# Designing an antibody against a CARD domain

The target is a CARD domain-containing protein from the fish group Percomorphaceae, and the sequence shown may be just one domain of it. The binding site is mostly helical, mixing nonpolar side chains with several lysines.

Target sequence: MDKLNSVRRQFIKGVTEPVLNQLLDKLLECKIINDEEMESAKVRNTDKARDVIDTVRKKGAKASSVLIAALCEVDPCLFRELRLR

Starting antibody Fv: VH: QVQLPESGPRLVKPSETLSLTCSVSGESVGGLLDFWTWIRQHPGKGLEWIGNILGPRFTIYSPSLKTRLTISIDTSKNQFYLRLNSATAADTAVYYCARAKLLFTPSGGPYLLMDVWGQGTTVTVSS VL: DIVMTQSPLSLPVTPGEPASISCRSSQSLVDFDGNNQLDWYLQKPGQSPQLLIYLASKRFSGVPDRFSGSGSGTYFTLKISRVEAEDVGVYYCMQSLEDPDTFGQGTKVEIK

Predicted starting complex, target first:
Amino acid sequence: MDKLNSVRRQFIKGVTEPVLNQLLDKLLECKIINDEEMESAKVRNTDKARDVIDTVRKKGAKASSVLIAALCEVDPCLFRELRLR
Amino acid sequence: QVQLPESGPRLVKPSETLSLTCSVSGESVGGLLDFWTWIRQHPGKGLEWIGNILGPRFTIYSPSLKTRLTISIDTSKNQFYLRLNSATAADTAVYYCARAKLLFTPSGGPYLLMDVWGQGTTVTVSS
Amino acid sequence: DIVMTQSPLSLPVTPGEPASISCRSSQSLVDFDGNNQLDWYLQKPGQSPQLLIYLASKRFSGVPDRFSGSGSGTYFTLKISRVEAEDVGVYYCMQSLEDPDTFGQGTKVEIK
Repeated sequence: MDKLNSVRRQFIKGVTEPVLNQLLDKLLECKIINDEEMESAKVRNTDKARDVIDTVRKKGAKASSVLIAALCEVDPCLFRELRLR
Repeated sequence: QVQLPESGPRLVKPSETLSLTCSVSGESVGGLLDFWTWIRQHPGKGLEWIGNILGPRFTIYSPSLKTRLTISIDTSKNQFYLRLNSATAADTAVYYCARAKLLFTPSGGPYLLMDVWGQGTTVTVSS
Repeated sequence: DIVMTQSPLSLPVTPGEPASISCRSSQSLVDFDGNNQLDWYLQKPGQSPQLLIYLASKRFSGVPDRFSGSGSGTYFTLKISRVEAEDVGVYYCMQSLEDPDTFGQGTKVEIK
């Protein structure tokens, strides 16, 4: 089940930078990403949304579930638009 | 110590809703680090994963039960719930709740481990 | 769904002797990191299941070292080097690589 792959483009286009920063904070808190990955997403990548979703997808289905649940908390409207059910 | 007692009616009539509660102590249910899980075991048979919930709203359901199944959380009571609509005799089973905890390893992850289980509650669906 | 098949389904054992249980999956359980997402559970009589082995070969906290897991891909084995009376019960393998998580049918281990 790769729910993030099916919504990758829509997530990248729809997520705002404030939401993305909140998602990064939650991913760090949940240990899905580490401090190095957090800094890389903020500094080295001009398309942070793409880097975040692809990094999480590479870590597997359980990591993807954490991102989806975090999105539901932080941006319920985008969550519904993506139909992540 | 985390404990997960299940509770609810032991007898359910066909076509009614099977409803169970898992009362969690020793840990909060609303976070993003644990998947709160329901599993069942049919008489004389093995274990069947039903579904889980992560945070207050993200659920994953077994495809075979998805159309009848609702799992939810009440963080103020520190409980999570199973509702299975339109019960039939095939839903007769022992129902367990479990905590599936995220584990991170140097070689990869995260992985889910069902490391704490409730004691189980038997539900019979019968006239 | 990934189908998990255990063998044997019933395993009478003599205390002090080794026991071996196999589990076969309908597809590879190797994840992107090269780990096998295969766990083993024991359900003792009248009790809830308890985790024994995760990632095919890693013993969970508090599990005696007489229990060991091995295997990769589609074929896995749980071994008990020296069976004790407290080891009776039903053993289940489970995959968590893909949703839904799926269990084998169980192997009932009992003293003969």

Numbering runs sequentially along each chain, without an antibody numbering scheme. Every structure and binding effect here, however plausible, is a prediction rather than a measurement. The starting antibody serves as the first lead.

## Heavy-chain P110->R and light-chain S96->G

Heavy-chain P110, in CDR-H3, rests against target K62 and A63, while light-chain S96, in CDR-L3, grazes K62. What happens with arginine at the first position and glycine at the second?

Result: The pair is predicted to diminish binding. The arginine lies against target K59, bringing positive charges together, so repulsion is a likely cause. The glycine still grazes K62, and heavy-chain R57 loses its hydrogen bond to the backbone of target C72.

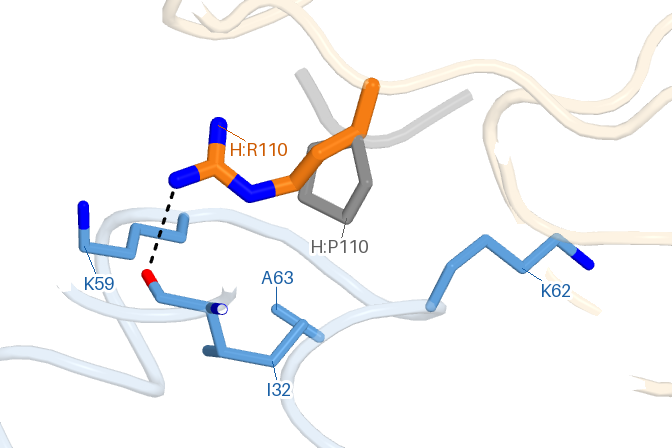
Heavy-chain P110->R near target K59, K62 and A63, with the old side chain gray, the new one orange and target residues blue. Here and below, any dashes link polar atoms that lie close in one sampled model; the text goes by what most predictions agree on, which may be fewer bonds.

## Heavy-chain L54->H

Heavy-chain L54, in CDR-H2, sits against S65, V66 and A69 on a target helix. How does histidine fare there?

Result: This candidate is predicted to bind far worse, and no reliable bound arrangement emerges. A rigid, polar ring probably suits this largely nonpolar patch less well than leucine does.

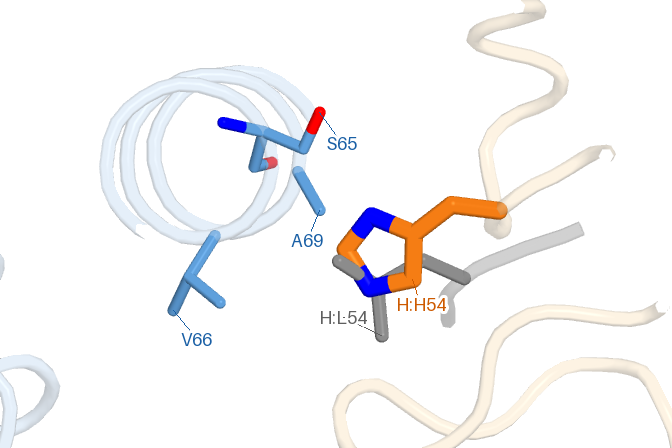
Heavy-chain L54->H beside target S65, V66 and A69.

## Heavy-chain F58->Y with light-chain S96->G and E98->Q

Heavy-chain F58, in CDR-H2, covers target S65, I68 and A69. Light-chain S96 grazes target K62, and light-chain E98 has no lasting contact. What follows from tyrosine, glycine and glutamine, respectively?

Result: Together they are predicted to boost binding, giving a new lead. The tyrosine keeps the ring's contacts, reaches target F79 and hydrogen-bonds to target K3. The glycine and glutamine only brush the target. The added hydroxyl is an attractive explanation, though no candidate tests it alone.

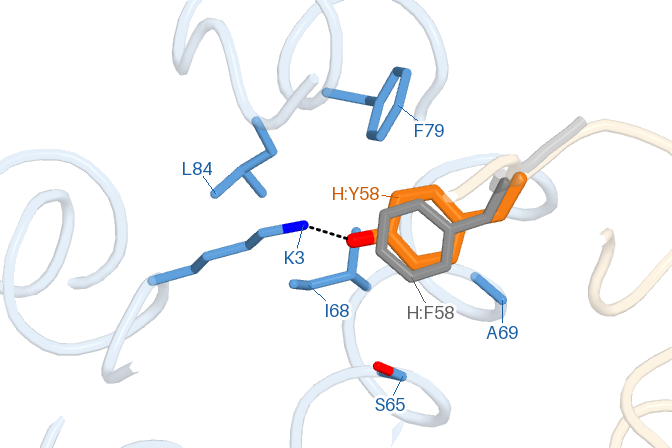
Heavy-chain F58->Y among target K3, S65, I68, A69 and F79.

## Heavy-chain L54->F and light-chain F32->W

Heavy-chain L54 lies on target S65, V66 and A69, and light-chain F32, in CDR-L1, skims target K58. What do larger side chains do at both positions?

Result: They are predicted to diminish binding greatly, leaving the placement of the antibody uncertain. Phenylalanine is nonpolar, so this outcome and the histidine one together suggest that a ring fits poorly at position 54. The tryptophan may also contribute.

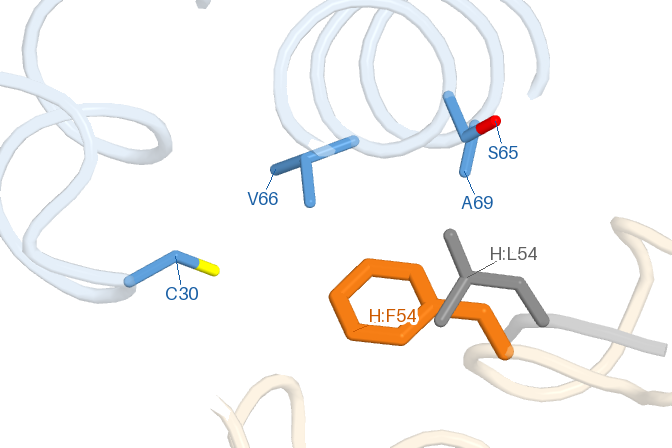
Heavy-chain L54->F near target C30, S65, V66 and A69.

## Heavy-chain V29->I and P110->I

Heavy-chain V29, in CDR-H1, makes no steady contact, while heavy-chain P110 now touches target I32, K62 and A63. What if both become isoleucine?

Result: The candidate is predicted to bind better and becomes the current lead. Position 29 stays off the target, and heavy-chain I110 settles against target K59. Unlike arginine, isoleucine can meet the lysine's hydrocarbon stem without repulsion, which may help, although the two mutations cannot be separated.

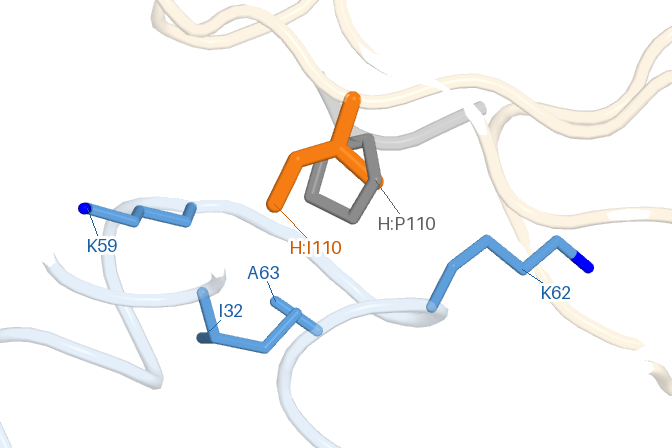
Heavy-chain P110->I near target I32, K59, K62 and A63.

## Heavy-chain L32->F and Y61->M with light-chain G96->N

Heavy-chain L32, in CDR-H1, contacts target C30, A69 and A70. Heavy-chain Y61 brushes target R85, and light-chain G96 brushes target K62. How do phenylalanine, methionine and asparagine compare?

Result: Predicted binding is about the same, and the current lead stays. The phenylalanine touches target K26 and A69, the methionine has no steady contact, and the asparagine still skims K62. Heavy-chain K66 gains a hydrogen bond to the backbone of target R85. Gains and losses may simply cancel.

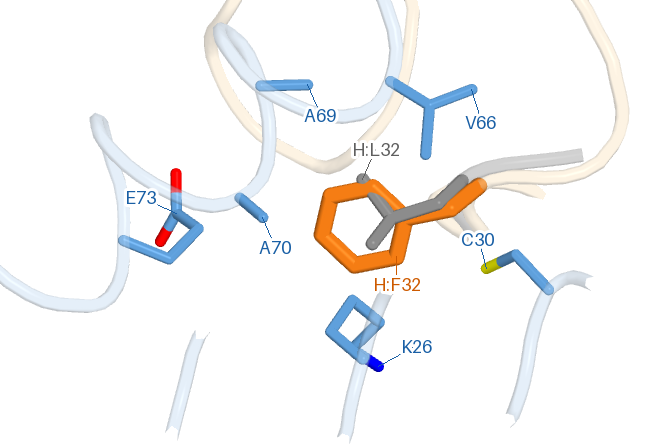
Heavy-chain L32->F near target K26, C30, A69 and A70.

## Light-chain G96->W and D99->V

In CDR-L3, light-chain G96 grazes target K62, and light-chain D99 forms a salt bridge with it. What comes of tryptophan and valine here?

Result: This version is predicted to bind worse. The tryptophan leans on K62, but the valine only brushes target A61, and heavy-chain Y58 loses its hydrogen bond to target K3. Added packing apparently fails to repay the lost polar interactions.

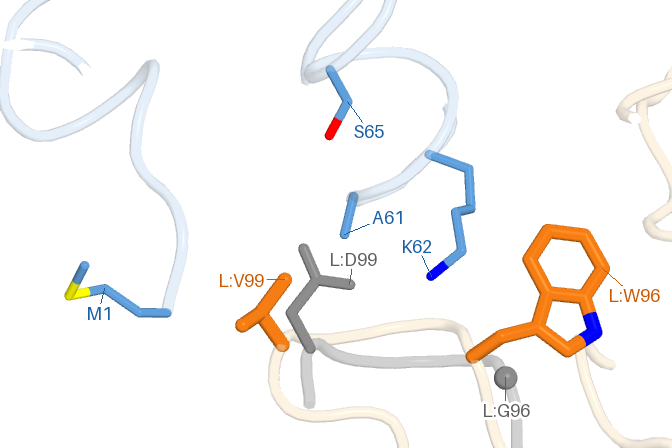
Light-chain D99->V and G96->W near target A61, K62 and S65.

## Heavy-chain L32->N and L112->Y with light-chain D99->H

Heavy-chain L32 rests on target C30, A69 and A70. Heavy-chain L112, in CDR-H3, lies against target K62, the salt-bridge partner of light-chain D99. What is the effect of asparagine, tyrosine and histidine, respectively?

Result: The combination is predicted to diminish binding sharply, and the complex cannot be modelled with confidence. Putting a polar group on a nonpolar patch, adding bulk beside K62 and removing a negative charge could each be responsible.

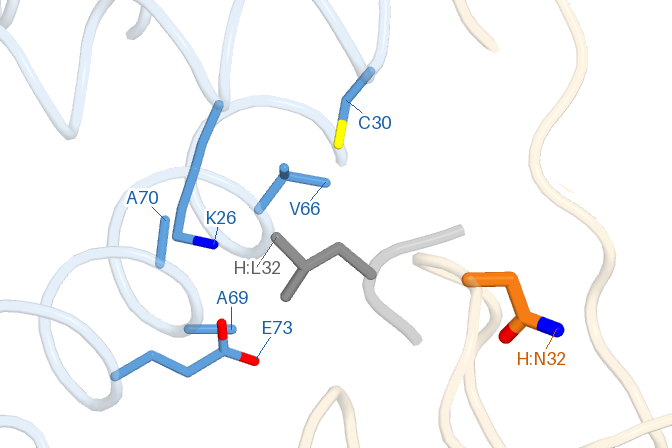
Heavy-chain L32->N, laid onto the earlier design's pose, near target C30, V66, A69 and A70.

## Light-chain P100->V

Light-chain P100, in CDR-L3, has no steady contact with the target. What does valine do in its place?

Result: This single mutation is predicted to boost binding and is carried forward. The valine also stays off the target, but light-chain Q98 gains a backbone hydrogen bond with target K62, and heavy-chain L32 reaches target V66. Light-chain D99 gives up its salt bridge with K62 and pairs with target K3 instead. Removing proline's backbone constraint probably lets the loop settle differently.

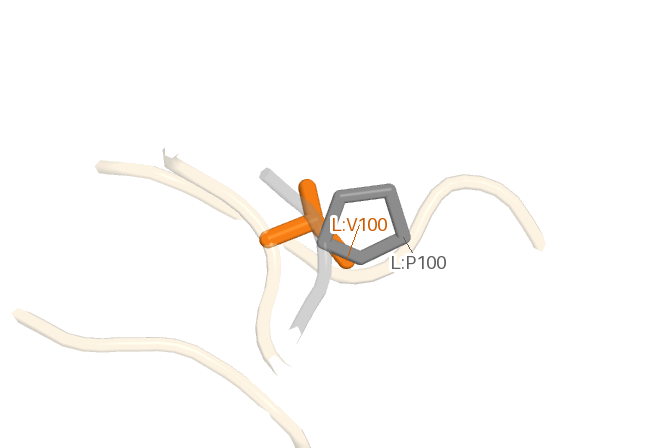
Light-chain P100->V, with no target residue close enough to be drawn.

## Heavy-chain Y58->V and light-chain D99->E

Heavy-chain Y58 covers target S65, I68, A69 and F79 and hydrogen-bonds to target K3, which also pairs with light-chain D99. How do a smaller valine and a longer glutamate fare?

Result: The antibody is predicted to bind worse. The valine retains S65, I68 and A69 but loses F79 and the hydrogen bond. The glutamate only skims target K3, A61 and K62. Heavy-chain T59 gains a backbone hydrogen bond with K3, apparently too little to compensate. Side-chain length seems to matter as well as charge.

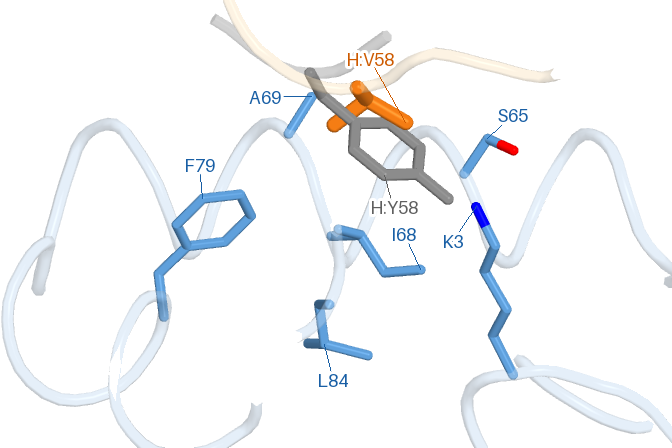
Heavy-chain Y58->V among target K3, S65, I68, A69 and F79.

## Heavy-chain G30->S and G55->S with light-chain D31->R

Heavy-chain G30 in CDR-H1 and G55 in CDR-H2 both brush target E73. Light-chain D31, in CDR-L1, has no lasting contact. What happens with two serines and an arginine?

Result: These mutations are predicted to diminish binding. The arginine hydrogen-bonds to the backbone of target K59, but neither serine holds a contact, and heavy-chain L32 loses target V66. The glycines may allow loop shapes that serine disfavors.

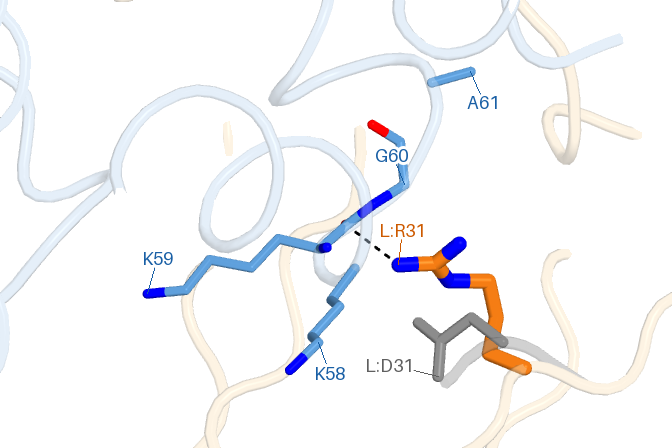
Light-chain D31->R near target K58, K59, G60 and A61.

## Heavy-chain L103->S with light-chain D31->R and D101->E

Neither heavy-chain L103, in CDR-H3, nor light-chain D31 steadily touches the target. Light-chain D101, in CDR-L3, forms a salt bridge with target K62. What do serine, arginine and glutamate bring, respectively?

Result: This trio is predicted to bind better and becomes the current lead. The arginine again hydrogen-bonds to the backbone of target K59 and now also lies against that residue. The glutamate keeps the salt bridge, and the serine stays off the target. Since the same arginine appears in a candidate predicted to bind worse, its own contribution is unsettled.

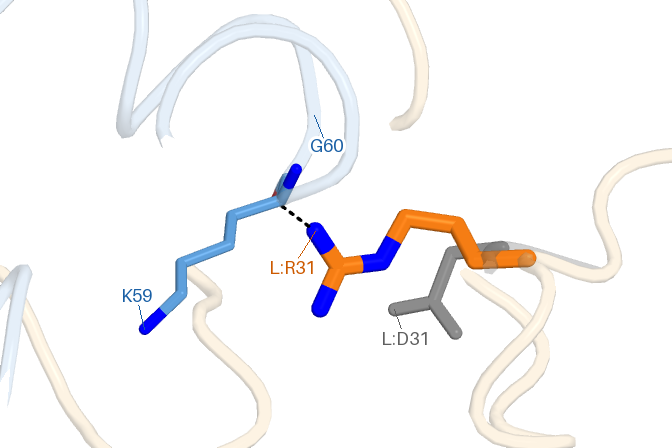
Light-chain D31->R beside target K59 and G60.

## Heavy-chain L32->E and Y58->L

Heavy-chain L32 contacts target C30, V66, A69 and A70. Heavy-chain Y58 spans target S65, I68, A69 and F79 and hydrogen-bonds to target K3. What follows from glutamate and leucine?

Result: The candidate is predicted to bind much worse. The glutamate makes no steady contact, probably because burying a charge on that nonpolar patch is costly. The leucine, like valine before it, misses F79 and K3.

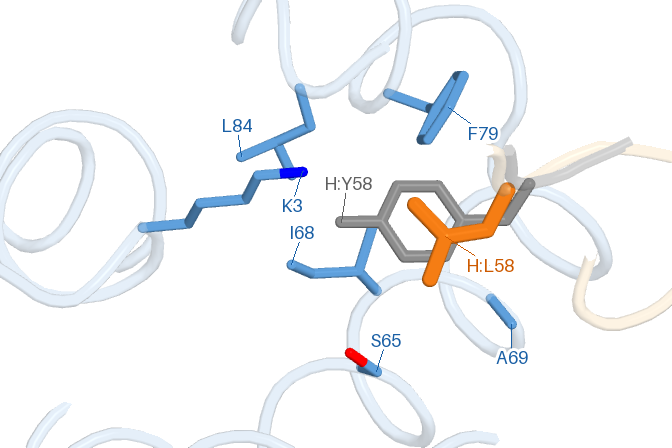
Heavy-chain Y58->L among target K3, S65, I68, A69 and F79.

## Heavy-chain Y58->L and L102->W

Heavy-chain Y58 reaches from the target's S65–A69 stretch to F79 and K3. Heavy-chain L102, in CDR-H3, lightly touches target C30, I32, K62 and V66. How do leucine and tryptophan work together?

Result: They are predicted to diminish binding severely, with no trustworthy bound structure. Leucine at position 58 still allowed a modelled interface in the previous candidate, so crowding by the tryptophan may add to the loss of the tyrosine.

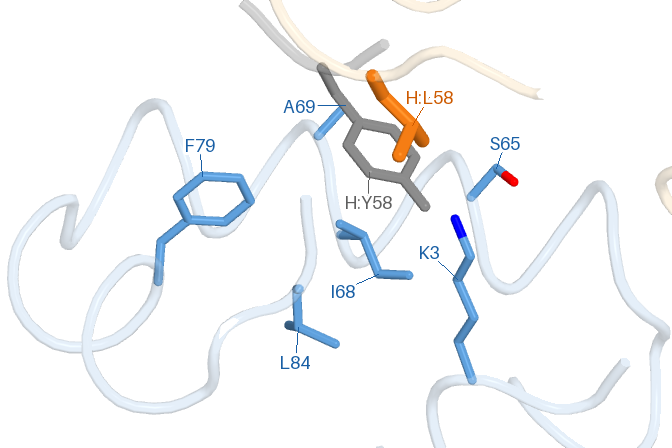
Heavy-chain Y58->L near target K3, I68, A69 and F79.

## Heavy-chain F35->M

Heavy-chain F35, in CDR-H1, presses against target S65. What changes with methionine?

Result: The mutation is predicted to diminish binding. Methionine only grazes target K62 and S65, suggesting that the flat, rigid ring fills this space better than a flexible chain.

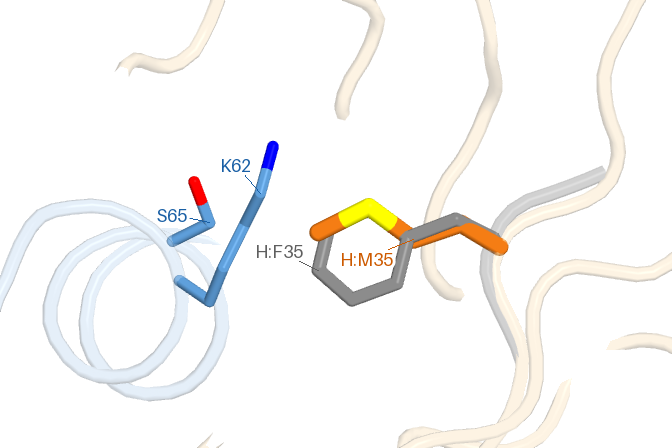
Heavy-chain F35->M beside target K62 and S65.

## The final design and what the target wants

The best design carries heavy-chain V29->I, F58->Y, L103->S and P110->I, with light-chain D31->R, S96->G, E98->Q, P100->V and D101->E. It is predicted to bind far better than the start, with a confidently modelled interface.

Final sequence: VH: QVQLPESGPRLVKPSETLSLTCSVSGESIGGLLDFWTWIRQHPGKGLEWIGNILGPRYTIYSPSLKTRLTISIDTSKNQFYLRLNSATAADTAVYYCARAKLSFTPSGGIYLLMDVWGQGTTVTVSS VL: DIVMTQSPLSLPVTPGEPASISCRSSQSLVRFDGNNQLDWYLQKPGQSPQLLIYLASKRFSGVPDRFSGSGSGTYFTLKISRVEAEDVGVYYCMQGLQDVETFGQGTKVEIK

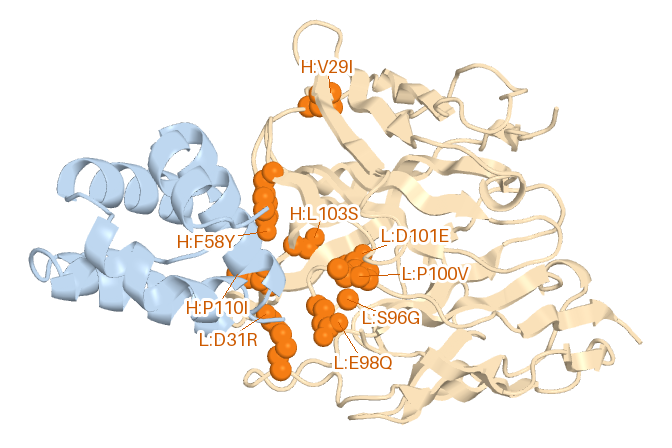
The whole final complex, with the target pale blue, the antibody pale orange and side chains that differ from the start as orange spheres.

The predictions favor a nonpolar core against the target helix from S65 to A70. Leucine suits heavy-chain position 54, and phenylalanine suits position 35. Heavy-chain position 32 appears to need a hydrophobic side chain, while tyrosine at position 58 extends the core to target F79 and K3.

Around this core, the target's lysines seem to call for different partners. Light-chain D99 and E101 supply negative charges for target K3 and K62, respectively. Target K59 accommodates nonpolar heavy-chain I110 against it and light-chain R31 at its backbone. Valine is favored over proline at light-chain position 100, probably through loop shape.

The predictions argue against histidine at heavy-chain position 54 and methionine at 35. With less certainty, because other mutations came along, they also disfavor phenylalanine at heavy-chain 54, polar residues at 32, aliphatic residues at 58, tryptophan at 102 and arginine at 110, as well as replacing light-chain D99.